Point mutations in a minibinder against a cupin barrel protein

The target was the Cupin 2 conserved barrel domain-containing protein from Fungi, possibly a single domain of it, with the sequence: MARREKEEEVRSWGFSHVFTWADGPNAYYSPHTHNGLTTHLILKGQLTIMYPGDDAPEKETFGVGSRIDVDAGRVHEVWIGDGGCTYVIGEK

The starting design, a 90-residue minibinder, had the sequence: SREVYEALLAALEQKVRETRAENEAERRLLLRDLQSAAVRTLEELGLSPDEFDDIVFDVISRKSERIAAQPEVTDEHAREIVEEFAGGLQ

This is the structural model for those sequences.
Amino acid sequence: MARREKEEEVRSWGFSHVFTWADGPNAYYSPHTHNGLTTHLILKGQLTIMYPGDDAPEKETFGVGSRIDVDAGRVHEVWIGDGGCTYVIGEK
Amino acid sequence: SREVYEALLAALEQKVRETRAENEAERRLLLRDLQSAAVRTLEELGLSPDEFDDIVFDVISRKSERIAAQPEVTDEHAREIVEEFAGGLQ
């Protein structure tokens, strides 16, 4: 129920393709891109993201309630926290 | 229905065949892409999120860590996922 309400919220932001994903503790995503703007609304846990294409890349950690937008084609690397992370993904 | 099953299977098998996932991180991303492809396929067939959302989330959440930990994401994994989607959409 709360998951669907948060998916509706992400749709209200203008994302037409929306789904919820759950990662287990310490999951890792190597540097990758998406073809379009993506958003991530954190429902549980935390994740850390870094943009290795930046001149001085820095890790940044986000928790419940945070919205993280990643521009089309922007290379990003992600570390999932010790308690896992559940988040709604919106794609354009 | 058989139309839903066949559309999901075609989409997921194609995604598995298109993607070279050489490590656990890449397999995890592929599994996320499989969920995205499934959701898109169901929407294109005219199902609303109210009809499939809990089923898709429950099936993928139960399987993703186990499948990502295996050496390869296979057509058999795609079929397993689709069969559980189809069973839940009954």

All structures and binding effects described here were predicted rather than measured, and experiments might show otherwise.

The binder mutation D50Q was a predicted loss for binding relative to the starting design, which served as the first baseline. Asp50, in helix 3 of the binder, had formed a salt bridge with target Arg4, whereas the glutamine only grazed target Arg4 and Glu8. Binder Leu31 also lost its contact with target Trp21. The neutral amide probably gave up the charge pairing without offering much in its place.

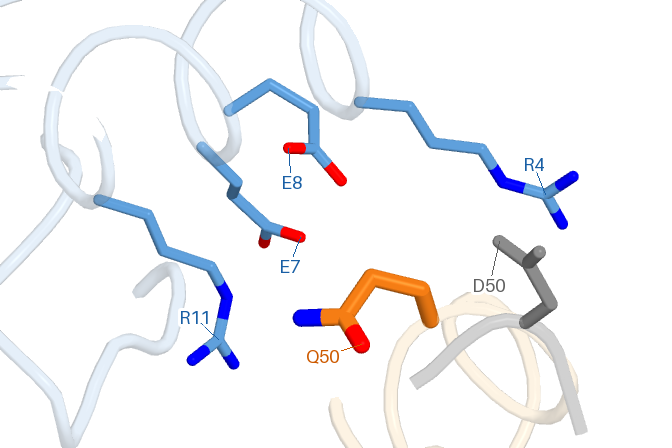
D50Q is shown with the old side chain in gray, the new one in orange, and target Arg4, Glu7, Glu8 and Arg11 in blue. Throughout, dashed lines are the polar contacts of just the one model drawn; only those that persist from model to model count as bonds in the text.

The R28M mutant was set against the baseline, and its predicted binding was far inferior. Arg28, in binder helix 2, had lain against target Ala27 and Tyr29 and donated a hydrogen bond to the backbone of target Tyr28. The mutant could not be placed on the target with confidence. Methionine is long and flexible but has no guanidinium group, which suggested that reach alone was insufficient here.

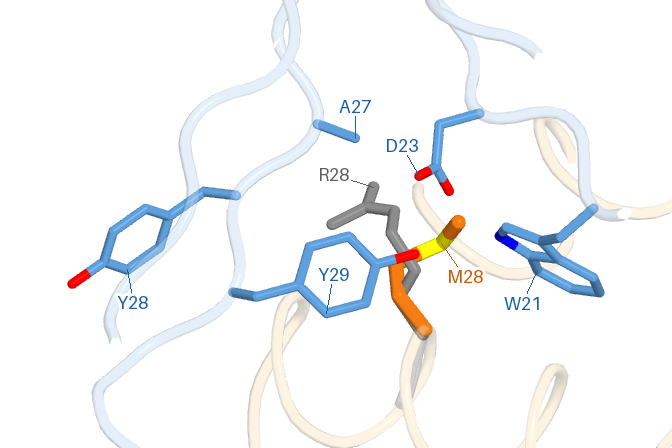
R28M is shown with target Trp21, Asp23, Ala27, Tyr28 and Tyr29.

For predicted binding, D50Y was largely inconsequential, and it was not retained. Tyrosine exchanged the salt bridge to target Arg4 for packing against the same residue. Elsewhere, binder Ser61 met target Trp21 while binder Leu31 left it, binder Gln35 lost its hydrogen bond to the backbone of target Thr20, and binder Asp53 no longer lay near the like charge of target Glu7. An aromatic ring against the arginine may have compensated for the missing charge in a way that glutamine could not.

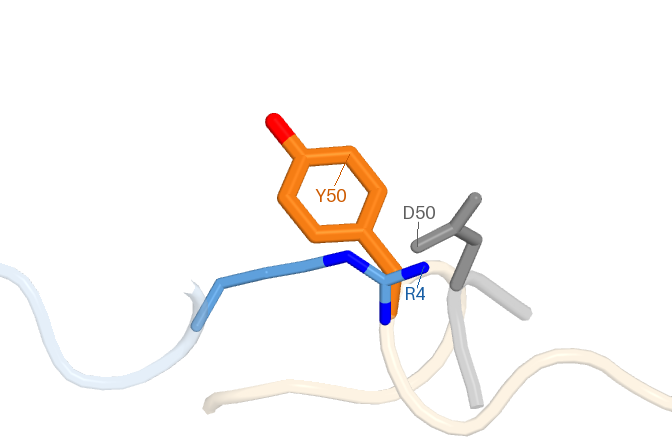
D50Y is shown with target Arg4.

With A25Y in the binder, the complex was expected to be much less stable. Ala25, in helix 2, had fitted against target Tyr28 and Tyr29, and no reliable binding arrangement emerged for the mutant. The space beside these two rings was probably too tight for a third.

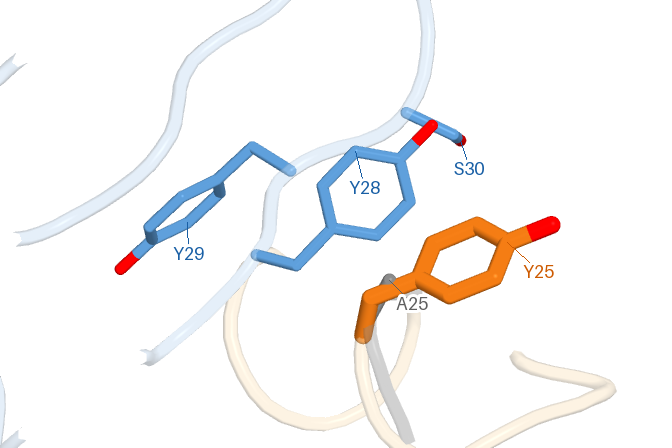
A25Y is shown with target Tyr28, Tyr29 and Ser30.

A25F was a large loss for computed binding. The phenylalanine still touched target Tyr28 but lacked the contact that alanine had made with target Tyr29. Since both aromatic residues fared badly, the bulk of the ring was a likelier cause than the tyrosine hydroxyl.

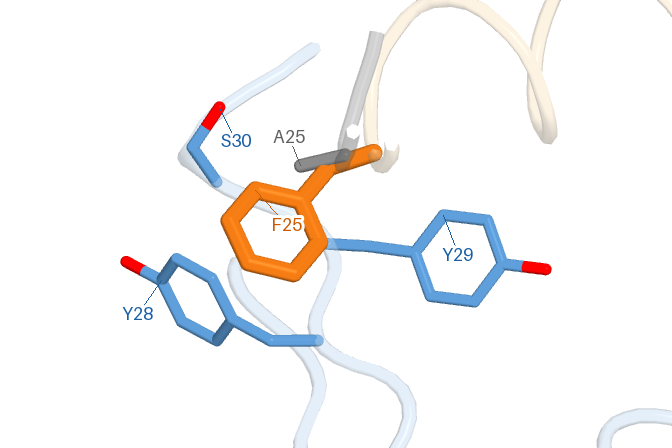
A25F is shown with target Tyr28, Tyr29 and Ser30.

When the V39L mutant was compared with the baseline, its modelled binding was inferior. Val39, in binder helix 2, had rested on target His17, while the longer leucine met target Phe19 instead. Binder Arg28 lost its hydrogen bond to the backbone of target Tyr28, and binder Arg32 lost both its hydrogen bond to target Tyr87 and its contact with target Ile89. The larger side chain may have altered how the helix sat on the target.

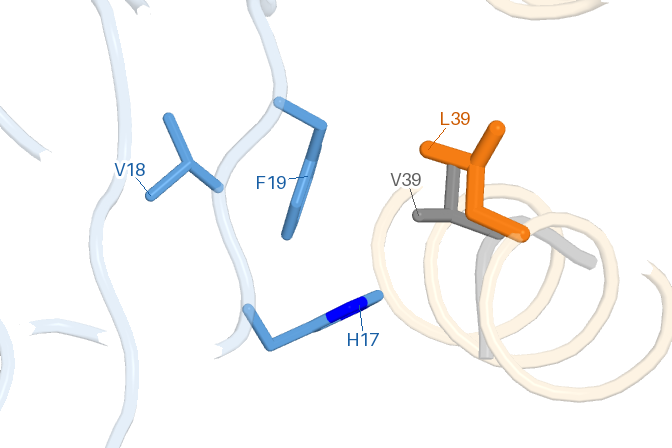
V39L is shown with target His17, Val18 and Phe19.

For binding to the target, R32P was predicted to be very harmful. Binder Arg32 had reached from helix 2 across the target's strands, touching Phe19, Trp21 and Ile89 and hydrogen bonding to Tyr87. The mutant's position on the target was uncertain. Proline both removes that long side chain and tends to break a helix, and the two effects could not be separated.

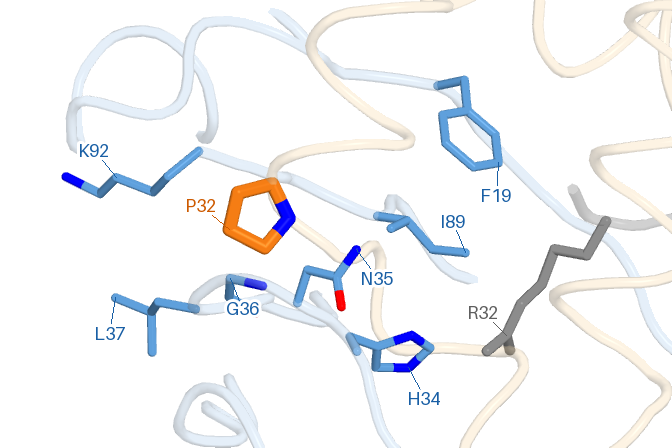
R32P is laid onto the earlier design's pose, with target residues including Phe19, His34 and Ile89.

Once the binder acquired A25S, the complex was predicted to be more stable, and this mutant became the baseline. Serine preserved the packing against target Tyr28 and Tyr29 and added hydrogen bonds to the backbone and side chain of target Ser30. Binder Glu65 gained a contact with target Gly24, although binder Arg28 lost its hydrogen bond to target Tyr28. Serine appeared small enough to fit where the aromatic rings had not, while offering a hydroxyl to the target's loop.

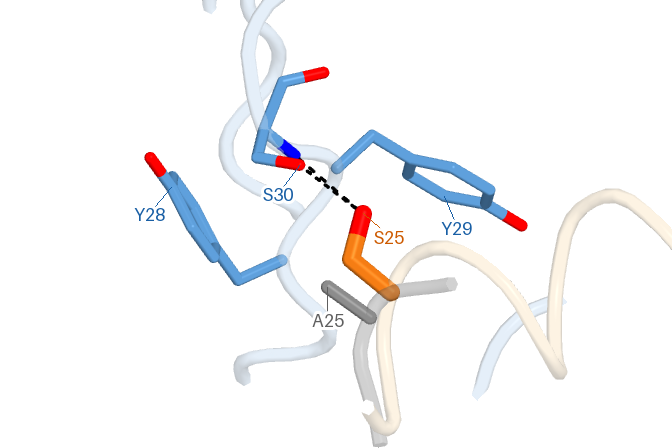
A25S is shown with target Tyr28, Tyr29 and Ser30.

R28V, made in the binder carrying Ser25, was a large predicted loss for binding. Arg28 had still packed against target Ala27 and Tyr29, and the valine mutant yielded no dependable model of the complex. Because the backbone hydrogen bond was already absent from this baseline, it could not by itself explain the value of arginine. Together with R28M, the result suggested a need for a long side chain with a charged or polar tip.

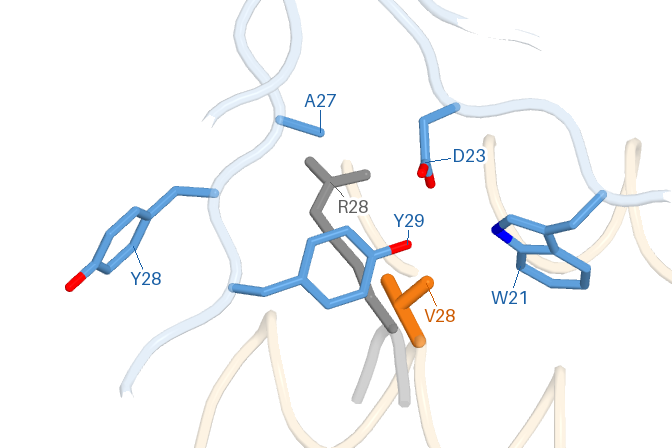
R28V is shown with target Trp21, Asp23, Ala27, Tyr28 and Tyr29.

Set against the baseline, the D53L mutant was far inferior in computed binding. Asp53, in binder helix 3, had held target Arg3 through a salt bridge and a backbone hydrogen bond, despite lying near the negative charge of target Glu7. With leucine, no convincing placement was obtained. The pairing with the arginine apparently outweighed any repulsion from the glutamate.

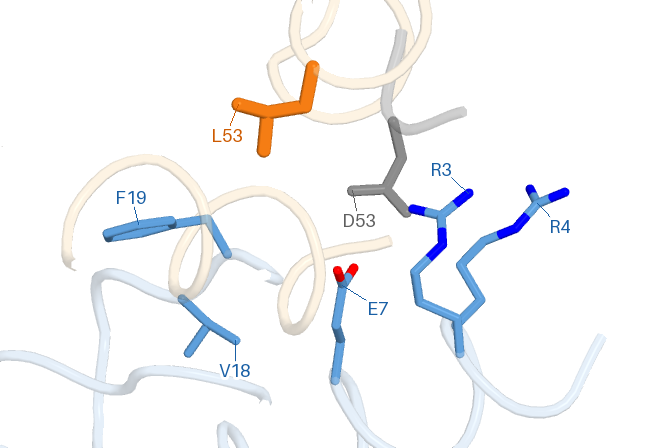
D53L is laid onto the earlier design's pose, with target Arg3, Arg4, Glu7, Val18 and Phe19.

For modelled binding, D53V was severely harmful. Valine likewise removed the carboxylate that had paired with target Arg3, and the geometry of the complex was again uncertain. Two hydrophobic residues of different size and helix preference had now fared alike, pointing to the lost charge as the shared cause.

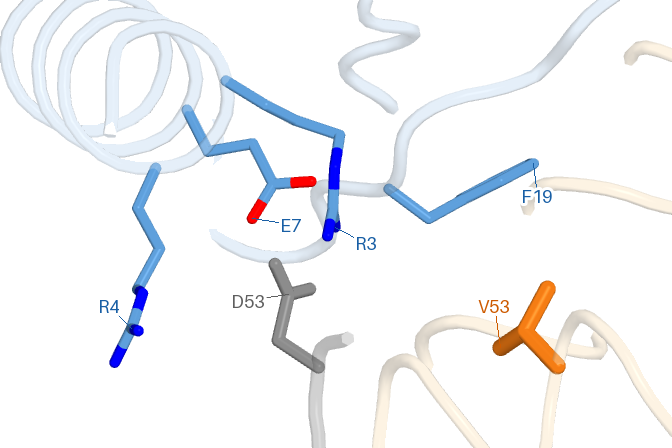
D53V is laid onto the earlier design's pose, with target Arg3, Arg4, Glu7 and Phe19.

With I60F added to the binder, the complex was expected to be more stable, and the mutation joined A25S in the baseline. Both isoleucine and phenylalanine at this helix 3 position lay against target Trp21, but the aromatic ring plausibly matched the broad indole better. Binder Glu65 also ceased to sit near the like charge of target Asp23 in this model, which may have contributed.

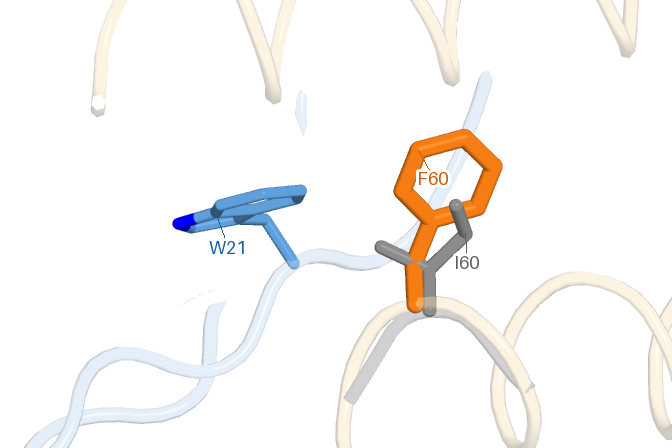
I60F is shown with target Trp21.

F85I was a predicted gain for binding and was carried forward with A25S/I60F. Neither phenylalanine nor isoleucine at this position in binder helix 4 made a persistent contact with the target, so the contacts did not explain the result. An effect on the binder's own packing was one possibility.

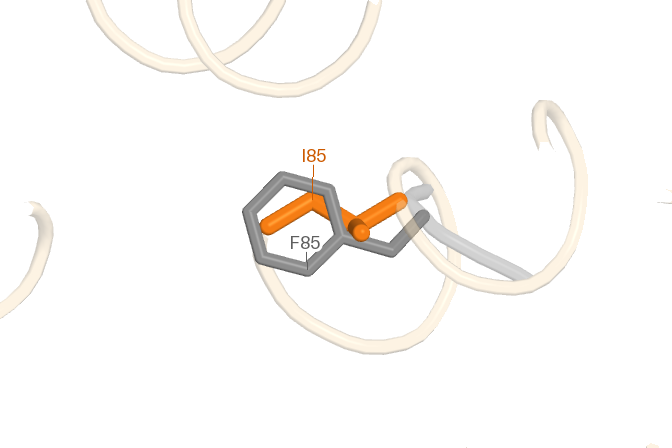
F85I is shown, with no target residue close enough to be drawn.

The L45E mutant was compared with this new baseline, and its predicted binding was practically indistinguishable. Position 45, in binder helix 2, had no lasting contact with the target as either leucine or glutamate. Binder Pro49 gained a contact with target Arg4 without evident benefit, and the leucine was kept.

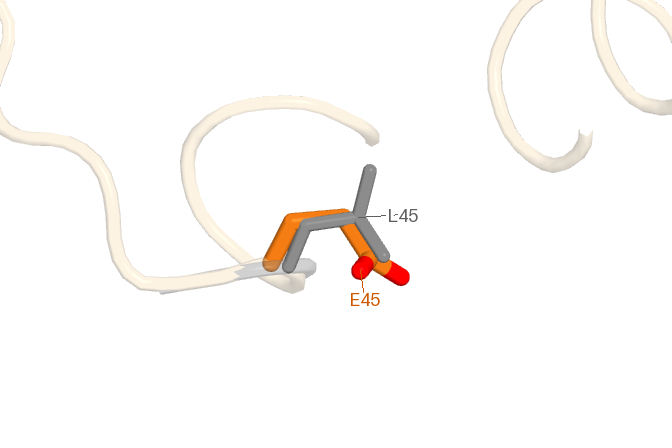
L45E is shown, with no target residue close enough to be drawn.

For binding to the target, L29A was computed to be very harmful. Leu29, in binder helix 2, had packed against target Tyr29 and His32, whereas alanine held neither, and the binder shifted. Binder Ser25 lost its packing against target Tyr28 and Tyr29 and its hydrogen bond to the Tyr28 backbone. New contacts, from binder Arg32 to target Phe19 and from binder Ser61 to target Ala22 and Asp23, did not compensate. The leucine seemed to anchor this part of the helix to the target's loop.

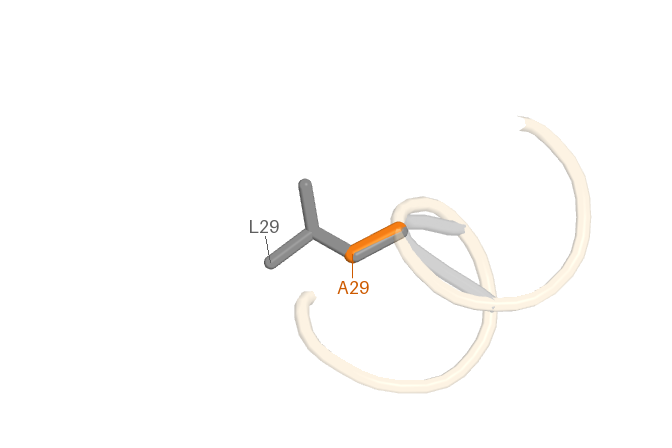
L29A is shown with the old binder laid onto the new pose and no target residue close enough to be drawn.

With L47E in the binder, the complex was expected to be about as stable as before, and the baseline was unchanged. Neither residue at this binder loop position engaged the target consistently, which probably explained why a new charge was tolerated.

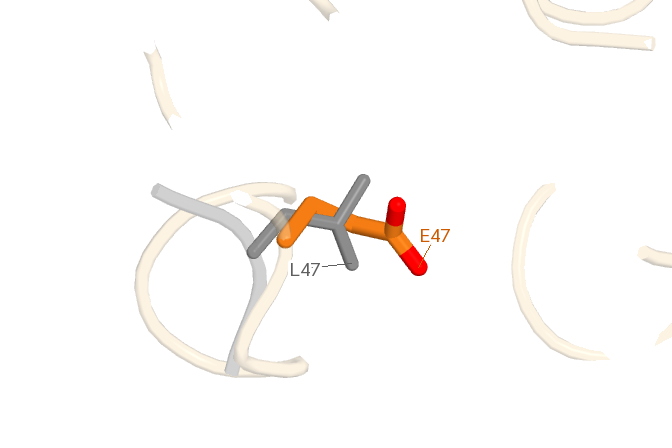
L47E is shown, with no target residue close enough to be drawn.

L31R was a loss for predicted binding. The arginine in binder helix 2 still touched target Trp21, as leucine had, but the contacts around target His17 were rearranged. Binder Ser36 lost its hydrogen bonds to that histidine and binder Val39 its packing, while binder Arg40 and Glu43 formed hydrogen bonds to it instead. Binder Arg32 also gained a contact with target Phe19. As with V39L, a longer side chain may have disturbed the seating of the helix.

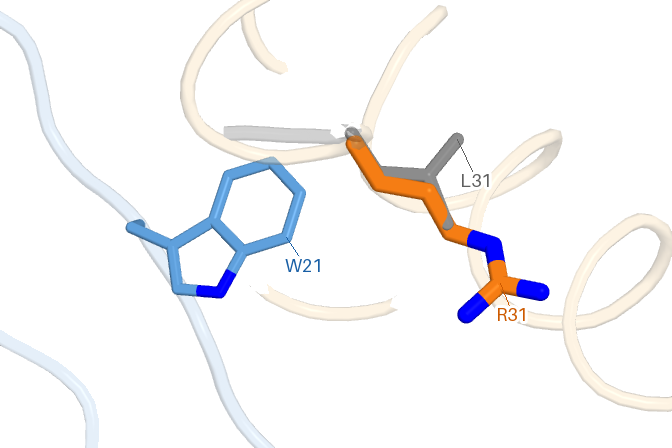
L31R is shown with target Trp21.

The best design overall was therefore A25S/I60F/F85I. Its predicted binding was far better than that of the starting design, and its interface was modelled with confidence. Its sequence was: SREVYEALLAALEQKVRETRAENESERRLLLRDLQSAAVRTLEELGLSPDEFDDIVFDVFSRKSERIAAQPEVTDEHAREIVEEIAGGLQ

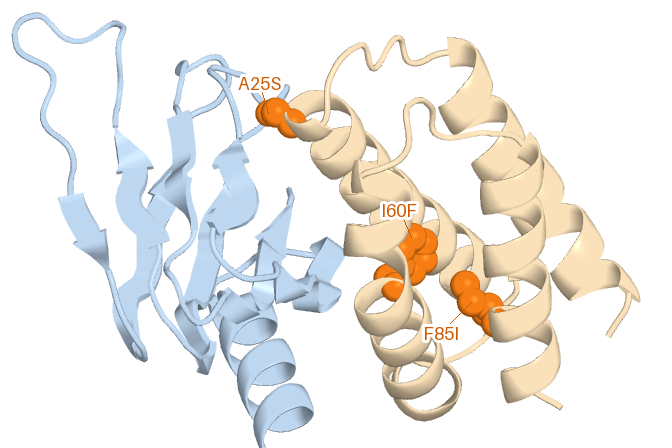
The whole final complex is shown with the target in pale blue, the binder in pale orange, and the side chains changed by A25S/I60F/F85I as orange spheres.

Taken together, the predictions favored a binder that gripped the target's loop from Ala27 to His32 with helix 2. This called for a small hydrogen-bonding residue at binder position 25, arginine at 28 and a hydrophobic side chain of about leucine's size at 29. On the target's strands, Trp21 was best served by leucine at binder position 31 and an aromatic ring at 60, and His17 by a compact valine at 39. Binder Arg32 linked the target's loop and strands, reaching Tyr29, Trp21, Tyr87 and Ile89. Binder Gln35, Ser36, Arg40, Glu43, Asp54 and Phe57 also lined the interface, although no mutant tested their importance.

Opposite target Arg3 and Arg4, the predictions favored acidic residues in helix 3, above all binder Asp53, while position 50 accepted tyrosine about as well as aspartate. Away from the interface, they preferred isoleucine to phenylalanine at binder position 85 and tolerated glutamate at 45 or 47. They disfavored aromatic bulk at 25, hydrophobic replacements at 28 or 53, truncation at 29, arginine at 31, proline at 32, leucine at 39 and glutamine at 50.